# Side-chain changes in a nanobody designed against RecX

The target was the regulatory protein RecX from a Bacillota bacterium.

Target sequence: MTRKQNQKNQKPNNPKERAVRLLSYRNYTSAELRERLEREDYSLDEIESAIGWLEEIGYLNDQTTAELWVDHRNRFRPTGIYGLKRELEQKGVDAEIIDAVINTPEEDYDLALKLAKTRLERLKNLPTQKQYQRTAGLLQRRGFSWDVINKVLGSLFNSSLDTDL

Starting nanobody, numbered sequentially along the chain: QVQLVETGGGSVQAGDSLTLSCAASERFFNAKELGWYRQVPGKEREPVAALNFLLAVINYADSVEGRFTISRDNAKNTMYLRMSSLKPEDTAVYYCAAIRYRGGKISKIYWGQGTQVTVSS

The predicted pose of the binder on its target:
């Protein structure tokens, strides 16, 4: 009785219908969709049935959503592997998927180098040590590894100190 | 047959504002991402801003964050880039783009013809 009254005003009794509507707005991970349906007071059994069905028909796919996230970050807000891992963990993506979709070390280096070069254009008027410190800080905040940061900074600052001066 | 047409480019002084428009020629293209890119002669085309509908996010390149705003008017099939506090390094040809995905990967990018923005110091 109470569920039918709530369905009339707020939400459908079957979370499958609600979940399809949510997915029409954007992609969700399975964990994100589960959390959303729990907040809307669907039962655990109904939620797991809906999730399983959506996964079977391909409407939920954590691999696809994680790939989209990484691609978007790489193009618009370069983020190192530690940063990407943290963000995908927050979305509830399984570790095995995360490991399959995050950047390779070569991709991380290329992204960090491009980000560092862009930042350095804004720092031309500072002493070299300040340029180094601010660029390193940016790369660290974006979640690049210490190894990648050191290689990028070595390429940008130490190349003029080597034999090829 | 989707065509993207940029308008609103021009020459301005540093510190000025300018708004670019990108209109679809017919129906709104059912892209999963809409964005702005720019290209300086001799350099690669670089991303500026995007509306990603699959992720429900708006993102900006670091160099323009806080100064540029991307938006969309669905009724007019038009996307905008409002550019404020313009700098000489913002000088470029600006392109709008519609991006289609297959799975988690880009499958096709549709480009506009480009509009020149020139910022004098």
């Amino acid at each position: 009785m109470t569920r039918k009254q709530n369905q009339k005003n707020q939400k459908p009794n079957n979370p499958k219908e609600r979940a399809v509507r949510l997915l029409s707005y954007r992609n969700y991970t399975s964990a994100e969709l589960r959390e959303r349906l729990e907040r809307e007071d669907y039962s655990l059994d109904e939620i797991e049935s809906a999730i399983g069905w959506l996964e079977e028909i391909g409407y939920l796919n954590d691999q696809t959503t994680a790939e989209l996230w990484v691609d978007h970050r790489n193009r618009f807000r370069p983020t190192g592997i530690y940063g990407l891992k943290r963000e995908l963990e927050q979305k509830g993506v399984d570790a095995e998927i995360i490991d399959a979709v995050i950047n390779t070390p070569e991709e991380d280096y290329d992204l960090a180098l491009k980000l560092a070069k862009t930042r350095l254009e804004r720092l031309k008027n500072l002493p070299t040590q300040k340029q180094y410190q601010r660029t390193a800080g940016l790369l660290q905040r974006r979640g690049f590894s210490w190894d990648v940061i050191n290689k990028v900074l070595g390429s940008l600052f130490n190349s003029s100190l080597d034999t090829d001066l | 047959q989707v065509q993207l047409v940029e308008t609103g480019g021009g020459s301005v002084q540093a510190g000025d504002s300018l708004t670019l428009s990108c209109a679809a020629s017919e129906r709104f293209f059912n892209a999963k991402e809409l964005g702005w890119y720019r290209q300086v002669p001799g350099k690669e085309r670089e991303p500026v801003a995007a509306l990603n509908f699959l992720l429900a996010v708006i993102n900006y390149a670091d160099s323009v964050e806080g100064r540029f705003t991307i938006s969309r008017d669905n009724a007019k099939n038009t996307m905008y880039l409002r550019m404020s506090s313009l700098k000489p390094e913002d000088t470029a040809v600006y392109y709008c783009a519609a991006i289609r995905y297959r799975g988690g990967k880009i499958s096709k990018i549709y480009w506009g013809q480009g509009t020149q923005v020139t910022v004098s110091s």

All structures and binding effects described here were predicted by computation, and none was measured experimentally.

## 1. Y101F

Y101, in the nanobody's CDR3, rested against target L68 and hydrogen-bonded to target D71 and R75. Predicted affinity increased, and the mutant became the incumbent. F101 kept the L68 contact without the hydrogen bonds, while nanobody D62 gained a salt bridge to target R119. The hydroxyl may not have repaid the cost of shedding water, leaving the nonpolar ring as the useful part.

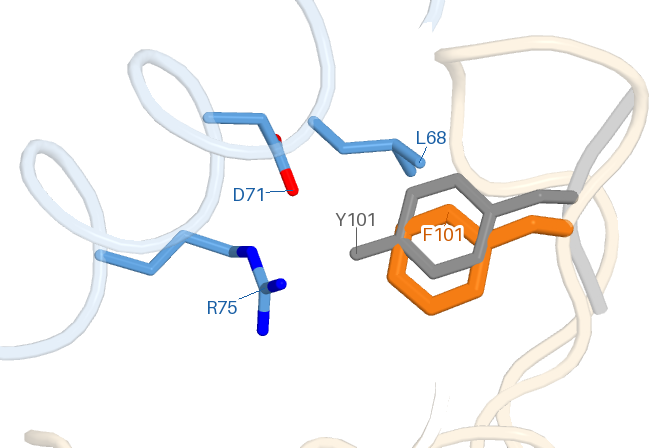
Y101F beside target L68, D71 and R75, with the old side chain gray, the new one orange and target residues blue. The close-ups each come from a single predicted structure, whose polar contacts are dashed; the description keeps to bonds found in a majority of the models.

## 2. E33L/L54H/G104T

In CDR1, E33 formed a salt bridge with target R75 and a hydrogen bond with H72. L54 in CDR2 touched target L68 and made a backbone hydrogen bond to N27, while G104 in CDR3 grazed target T64, E67, L68 and D71. The mutant ranked far below the incumbent and could not be placed reliably on the target. The lost charge, the more polar residue at 54 or the added bulk at 104 could each have been responsible.

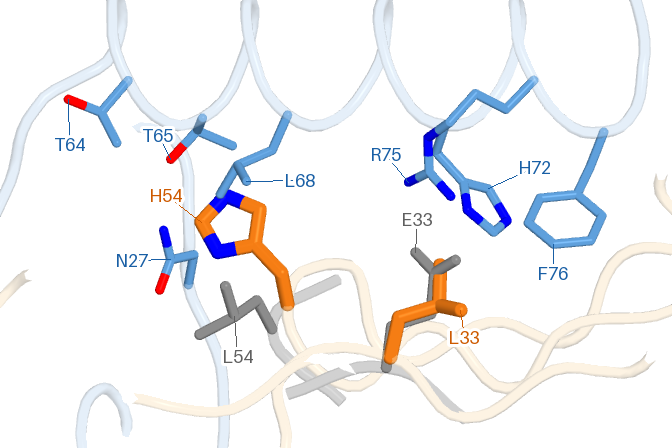
L54H and E33L laid onto the earlier design's pose, with target N27, T64, T65, L68, H72, R75 and F76.

## 3. V57I/G104A/I109T

V57 in CDR2 lay against target W69 and H72. In CDR3, G104 skimmed the target's T64–D71 stretch and I109 had no lasting contact. Predicted affinity was essentially unchanged, so the incumbent stayed. I57 kept valine's partners and A104 settled against target T64, E67 and L68, while T109 made no regular contact. Nanobody Y37 lost its hydrogen bond to target R75. These modest substitutions appeared tolerable together.

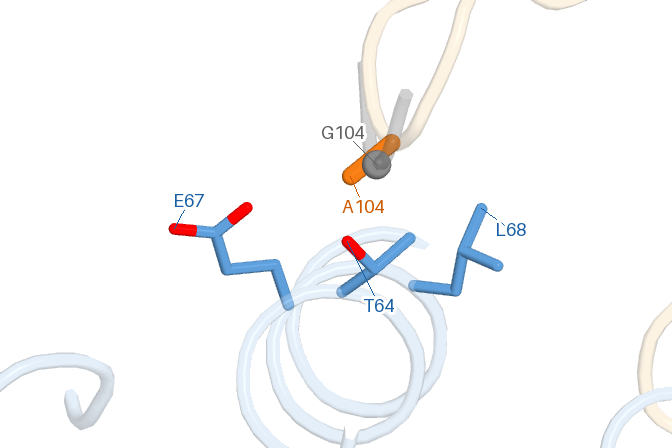
G104A with target T64, E67 and L68.

## 4. G104F

G104, which has no side chain, only brushed the helical target residues T64, E67, L68 and D71. With phenylalanine there, the nanobody was expected to be a much weaker binder and was dropped. No dependable binding arrangement emerged, probably because the ring needed more room than the helix left.

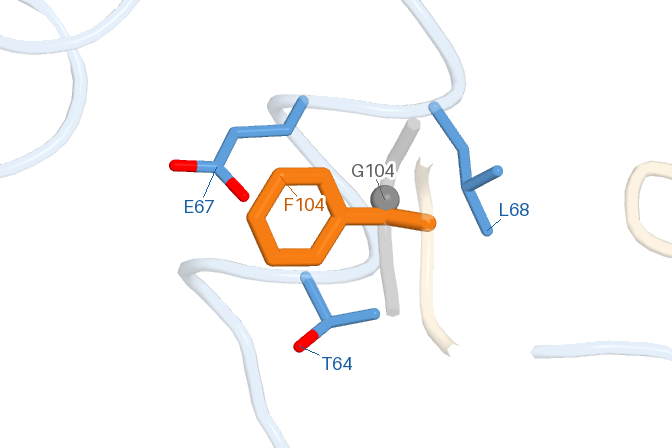
G104F with target T64, E67 and L68.

## 5. E33D/N52R/G104A

E33 bonded to target H72 and R75, N52 in CDR2 lightly touched H72, and G104 lay close to target L68. Predicted affinity fell sharply, and the modelled complex was too uncertain to interpret. Because mutant 3 had accommodated G104A, the other changes were likelier causes. Aspartate may have been too short to reach R75, or arginine too long and positive to sit near it.

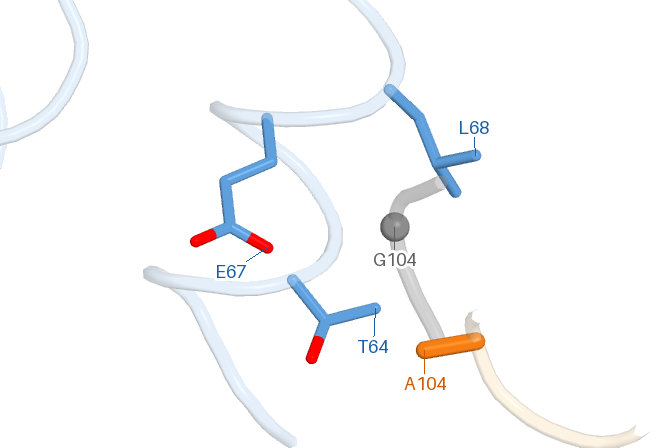
G104A laid onto the earlier design's pose, with target T64, E67 and L68.

## 6. K105R

K105 in CDR3 had no persistent partner on the target. The mutant ranked level with the incumbent and did not replace it. R105 made only glancing contact with target E67, suggesting that either positive side chain remained mostly in solvent.

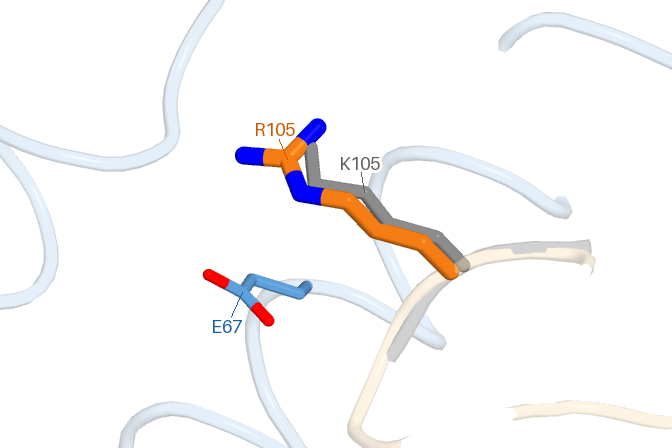
K105R with target E67.

## 7. I109T

I109 in CDR3 did not consistently touch the target. Changing it alone left predicted affinity about where it was, and the incumbent was retained. The smaller, more polar T109 found no partner either, as would suit a position outside the interface.

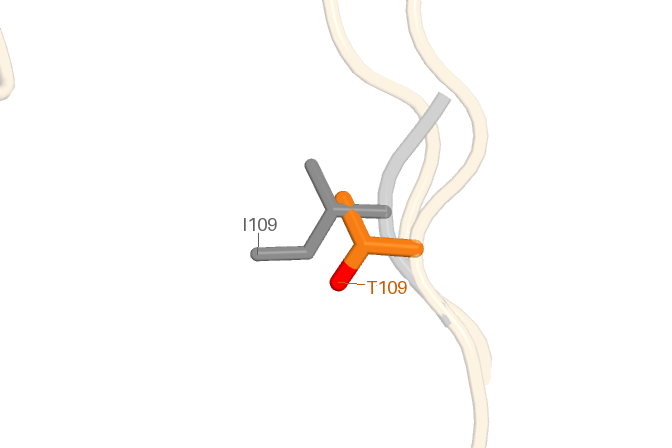
I109T, with no target residue close enough to be drawn.

## 8. A50R/L55H/N59H

These changes all fell in CDR2. A50 sat against target F76 and L55 against target L68 and W69, while N59 touched target H72 and hydrogen-bonded to it and R73. The mutant ranked much lower, with no trustworthy placement. Arginine may have crowded F76, or histidine may have suited leucine's hydrophobic site poorly, but the effects could not be separated.

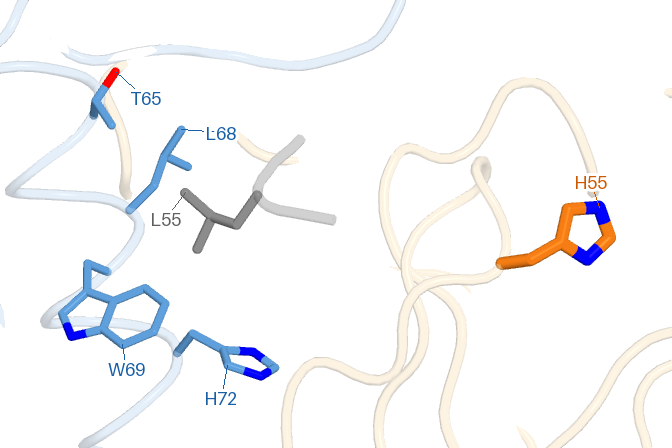
L55H laid onto the earlier design's pose, with target T65, L68, W69 and H72.

## 9. G104I

The incumbent's G104 made faint contact with target T64, E67, L68 and D71. Isoleucine decreased predicted affinity and was not kept. I104 pressed against T64, E67 and L68, but nanobody Y37 lost its bond to target R75, and nanobody D62 exchanged a salt bridge with target R119 for one with R77. The branched side chain may have nudged the nanobody out of position.

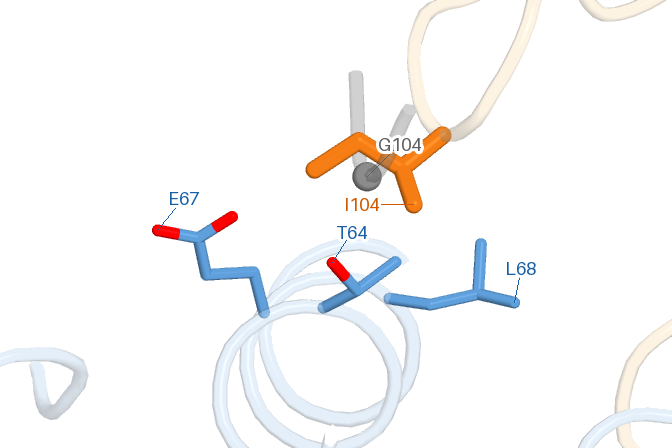
G104I with target T64, E67 and L68.

## 10. L55V

L55 in CDR2 nestled against target L68 and W69. The valine mutant was expected to bind far more weakly than the incumbent, and its position on the target was unresolved. Valine is also hydrophobic but is shorter and branches nearer the backbone, so this patch probably required leucine's reach and shape.

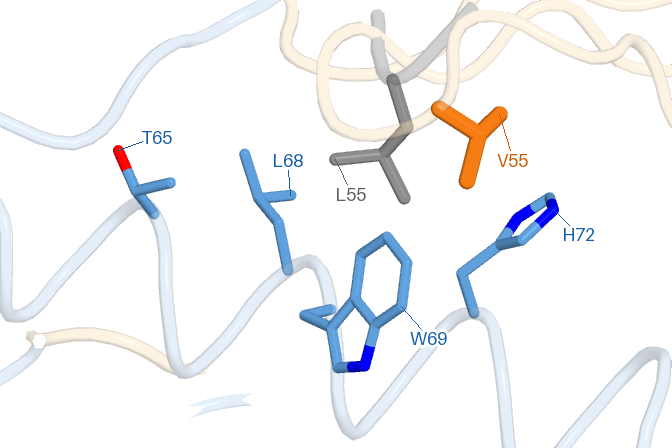
L55V with target T65, L68, W69 and H72.

## 11. G104N

Asparagine replaced the CDR3 glycine that skirted target T64, E67, L68 and D71. The mutant ranked lower and was set aside. N104 hydrogen-bonded to E67 and touched L68, while the bond from nanobody Y37 to target R75 disappeared. That bond was also absent in mutant 3 without a net penalty. Limited space better explained why asparagine, isoleucine and phenylalanine all fared worse than glycine.

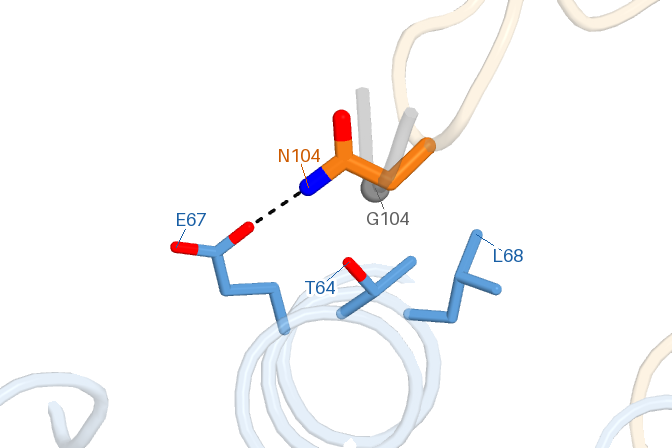
G104N with target T64, E67 and L68.

## 12. N52D/N59R/I106S

In CDR2, N52 grazed target H72, and N59 hydrogen-bonded to target H72 and R73. I106 in CDR3 leaned on target R75. A large decrease in predicted affinity followed, and no credible complex was obtained. R59 may have been repelled by target R73 and R77, and serine offered less nonpolar surface to R75, but neither these changes nor N52D was tested alone.

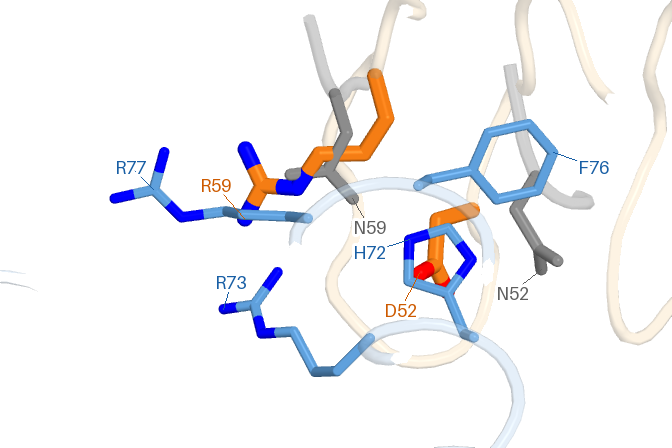
N59R and N52D with target H72, R73, F76 and R77.

## 13. A56G

The methyl group of A56 in CDR2 met R26 in a target loop. Removing it made no appreciable difference to the ranking, and the incumbent stood. G56 only skimmed R26. Nanobody G104 gained a backbone hydrogen bond to target E67, while nanobody E65 lost a salt bridge to target R77. The methyl probably contributed little, unless these shifts masked its loss.

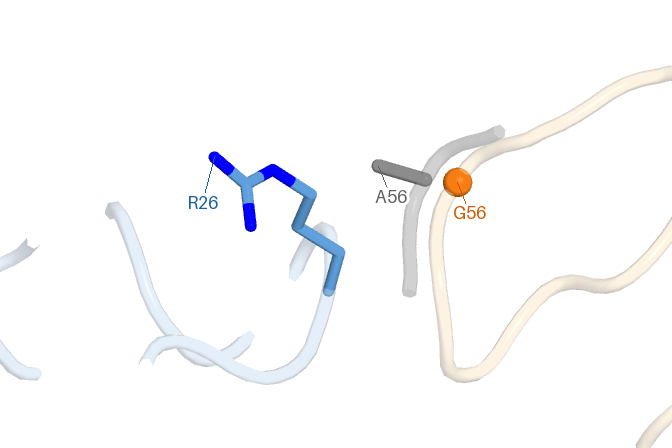
A56G with target R26.

## 14. N52H

N52 in CDR2 had only marginal contact with target H72. Histidine greatly increased predicted affinity, and this mutant became the incumbent. H52 lightly touched target L68, H72 and R75, and nanobody G104 gained the backbone bond to target E67. Nanobody N59 no longer lay snugly against H72, and nanobody D62 and E65 lost salt bridges to target R119 and R77, respectively. The ring may have filled a gap beside the helix, although these contacts did not explain so large a gain.

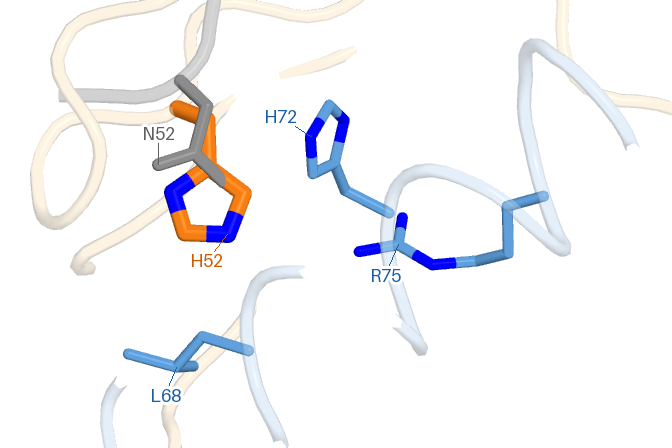
N52H with target L68, H72 and R75.

## 15. K32Q/N59G/K105R

In the new incumbent, K32 in CDR1 had no stable target contact, N59 hydrogen-bonded to target H72 and touched F76, and K105 brushed target E67. The mutant was expected to be a stronger binder, and all three changes were kept. Neither Q32 nor R105 engaged the target consistently, and G59 only grazed H72 and F76. Nanobody H52 and V57 now sat firmly against target H72, and nanobody P47 against target R75. Removing the side chain at 59 may have allowed a closer fit, though no mutant isolated that change.

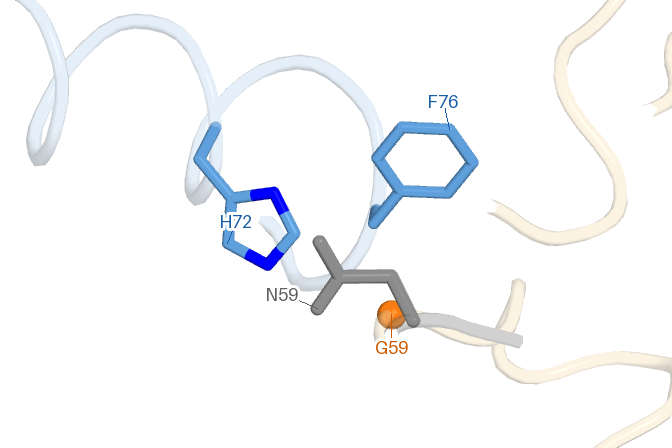
N59G with target H72 and F76.

## The final design and what RecX favors

Mutant 15, carrying K32Q/N52H/N59G/Y101F/K105R, was the best overall. It ranked far above the starting nanobody, and its interface was predicted with confidence.

Final sequence: QVQLVETGGGSVQAGDSLTLSCAASERFFNAQELGWYRQVPGKEREPVAALHFLLAVIGYADSVEGRFTISRDNAKNTMYLRMSSLKPEDTAVYYCAAIRFRGGRISKIYWGQGTQVTVSS

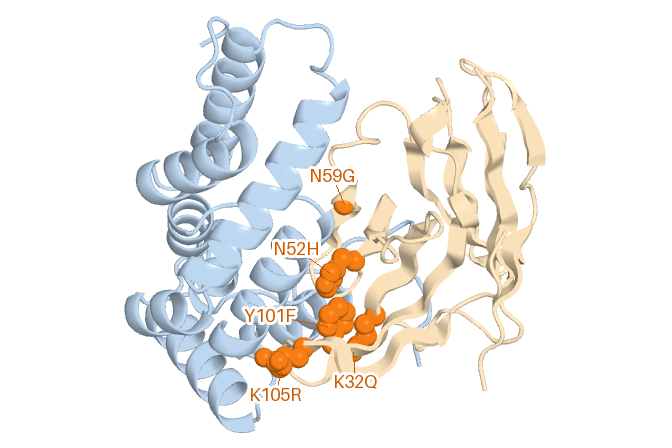
The final complex, with the target pale blue, the nanobody pale orange and side chains that differ from the start as orange spheres.

The predictions favored nonpolar and ring-shaped side chains against the helical target surface formed by L68, W69, H72 and F76. Nanobody L54, L55 and F101 covered L68, with L55 also reaching W69; H52 and V57 met H72; and P47 and A50 met F76. Single changes supported histidine over asparagine at 52, leucine over valine at 55 and phenylalanine over tyrosine at 101.

Around this core, target R75 was held by nanobody E33, Y37, P47 and I106. Acidic framework residues D62 and E65 paired with target R142 and R77, and the backbones of nanobody L54 and G104 bonded to target N27 and E67. Glycine at 59 was compatible with the best fit, while the changes tried at 56, 105 and 109 mattered little.

The predictions argued against shortening L55 or placing anything larger than alanine at 104, even when it added a contact. Combinations that altered E33 or put arginine at 50, 52 or 59 also ranked far lower, although the individual causes remained uncertain.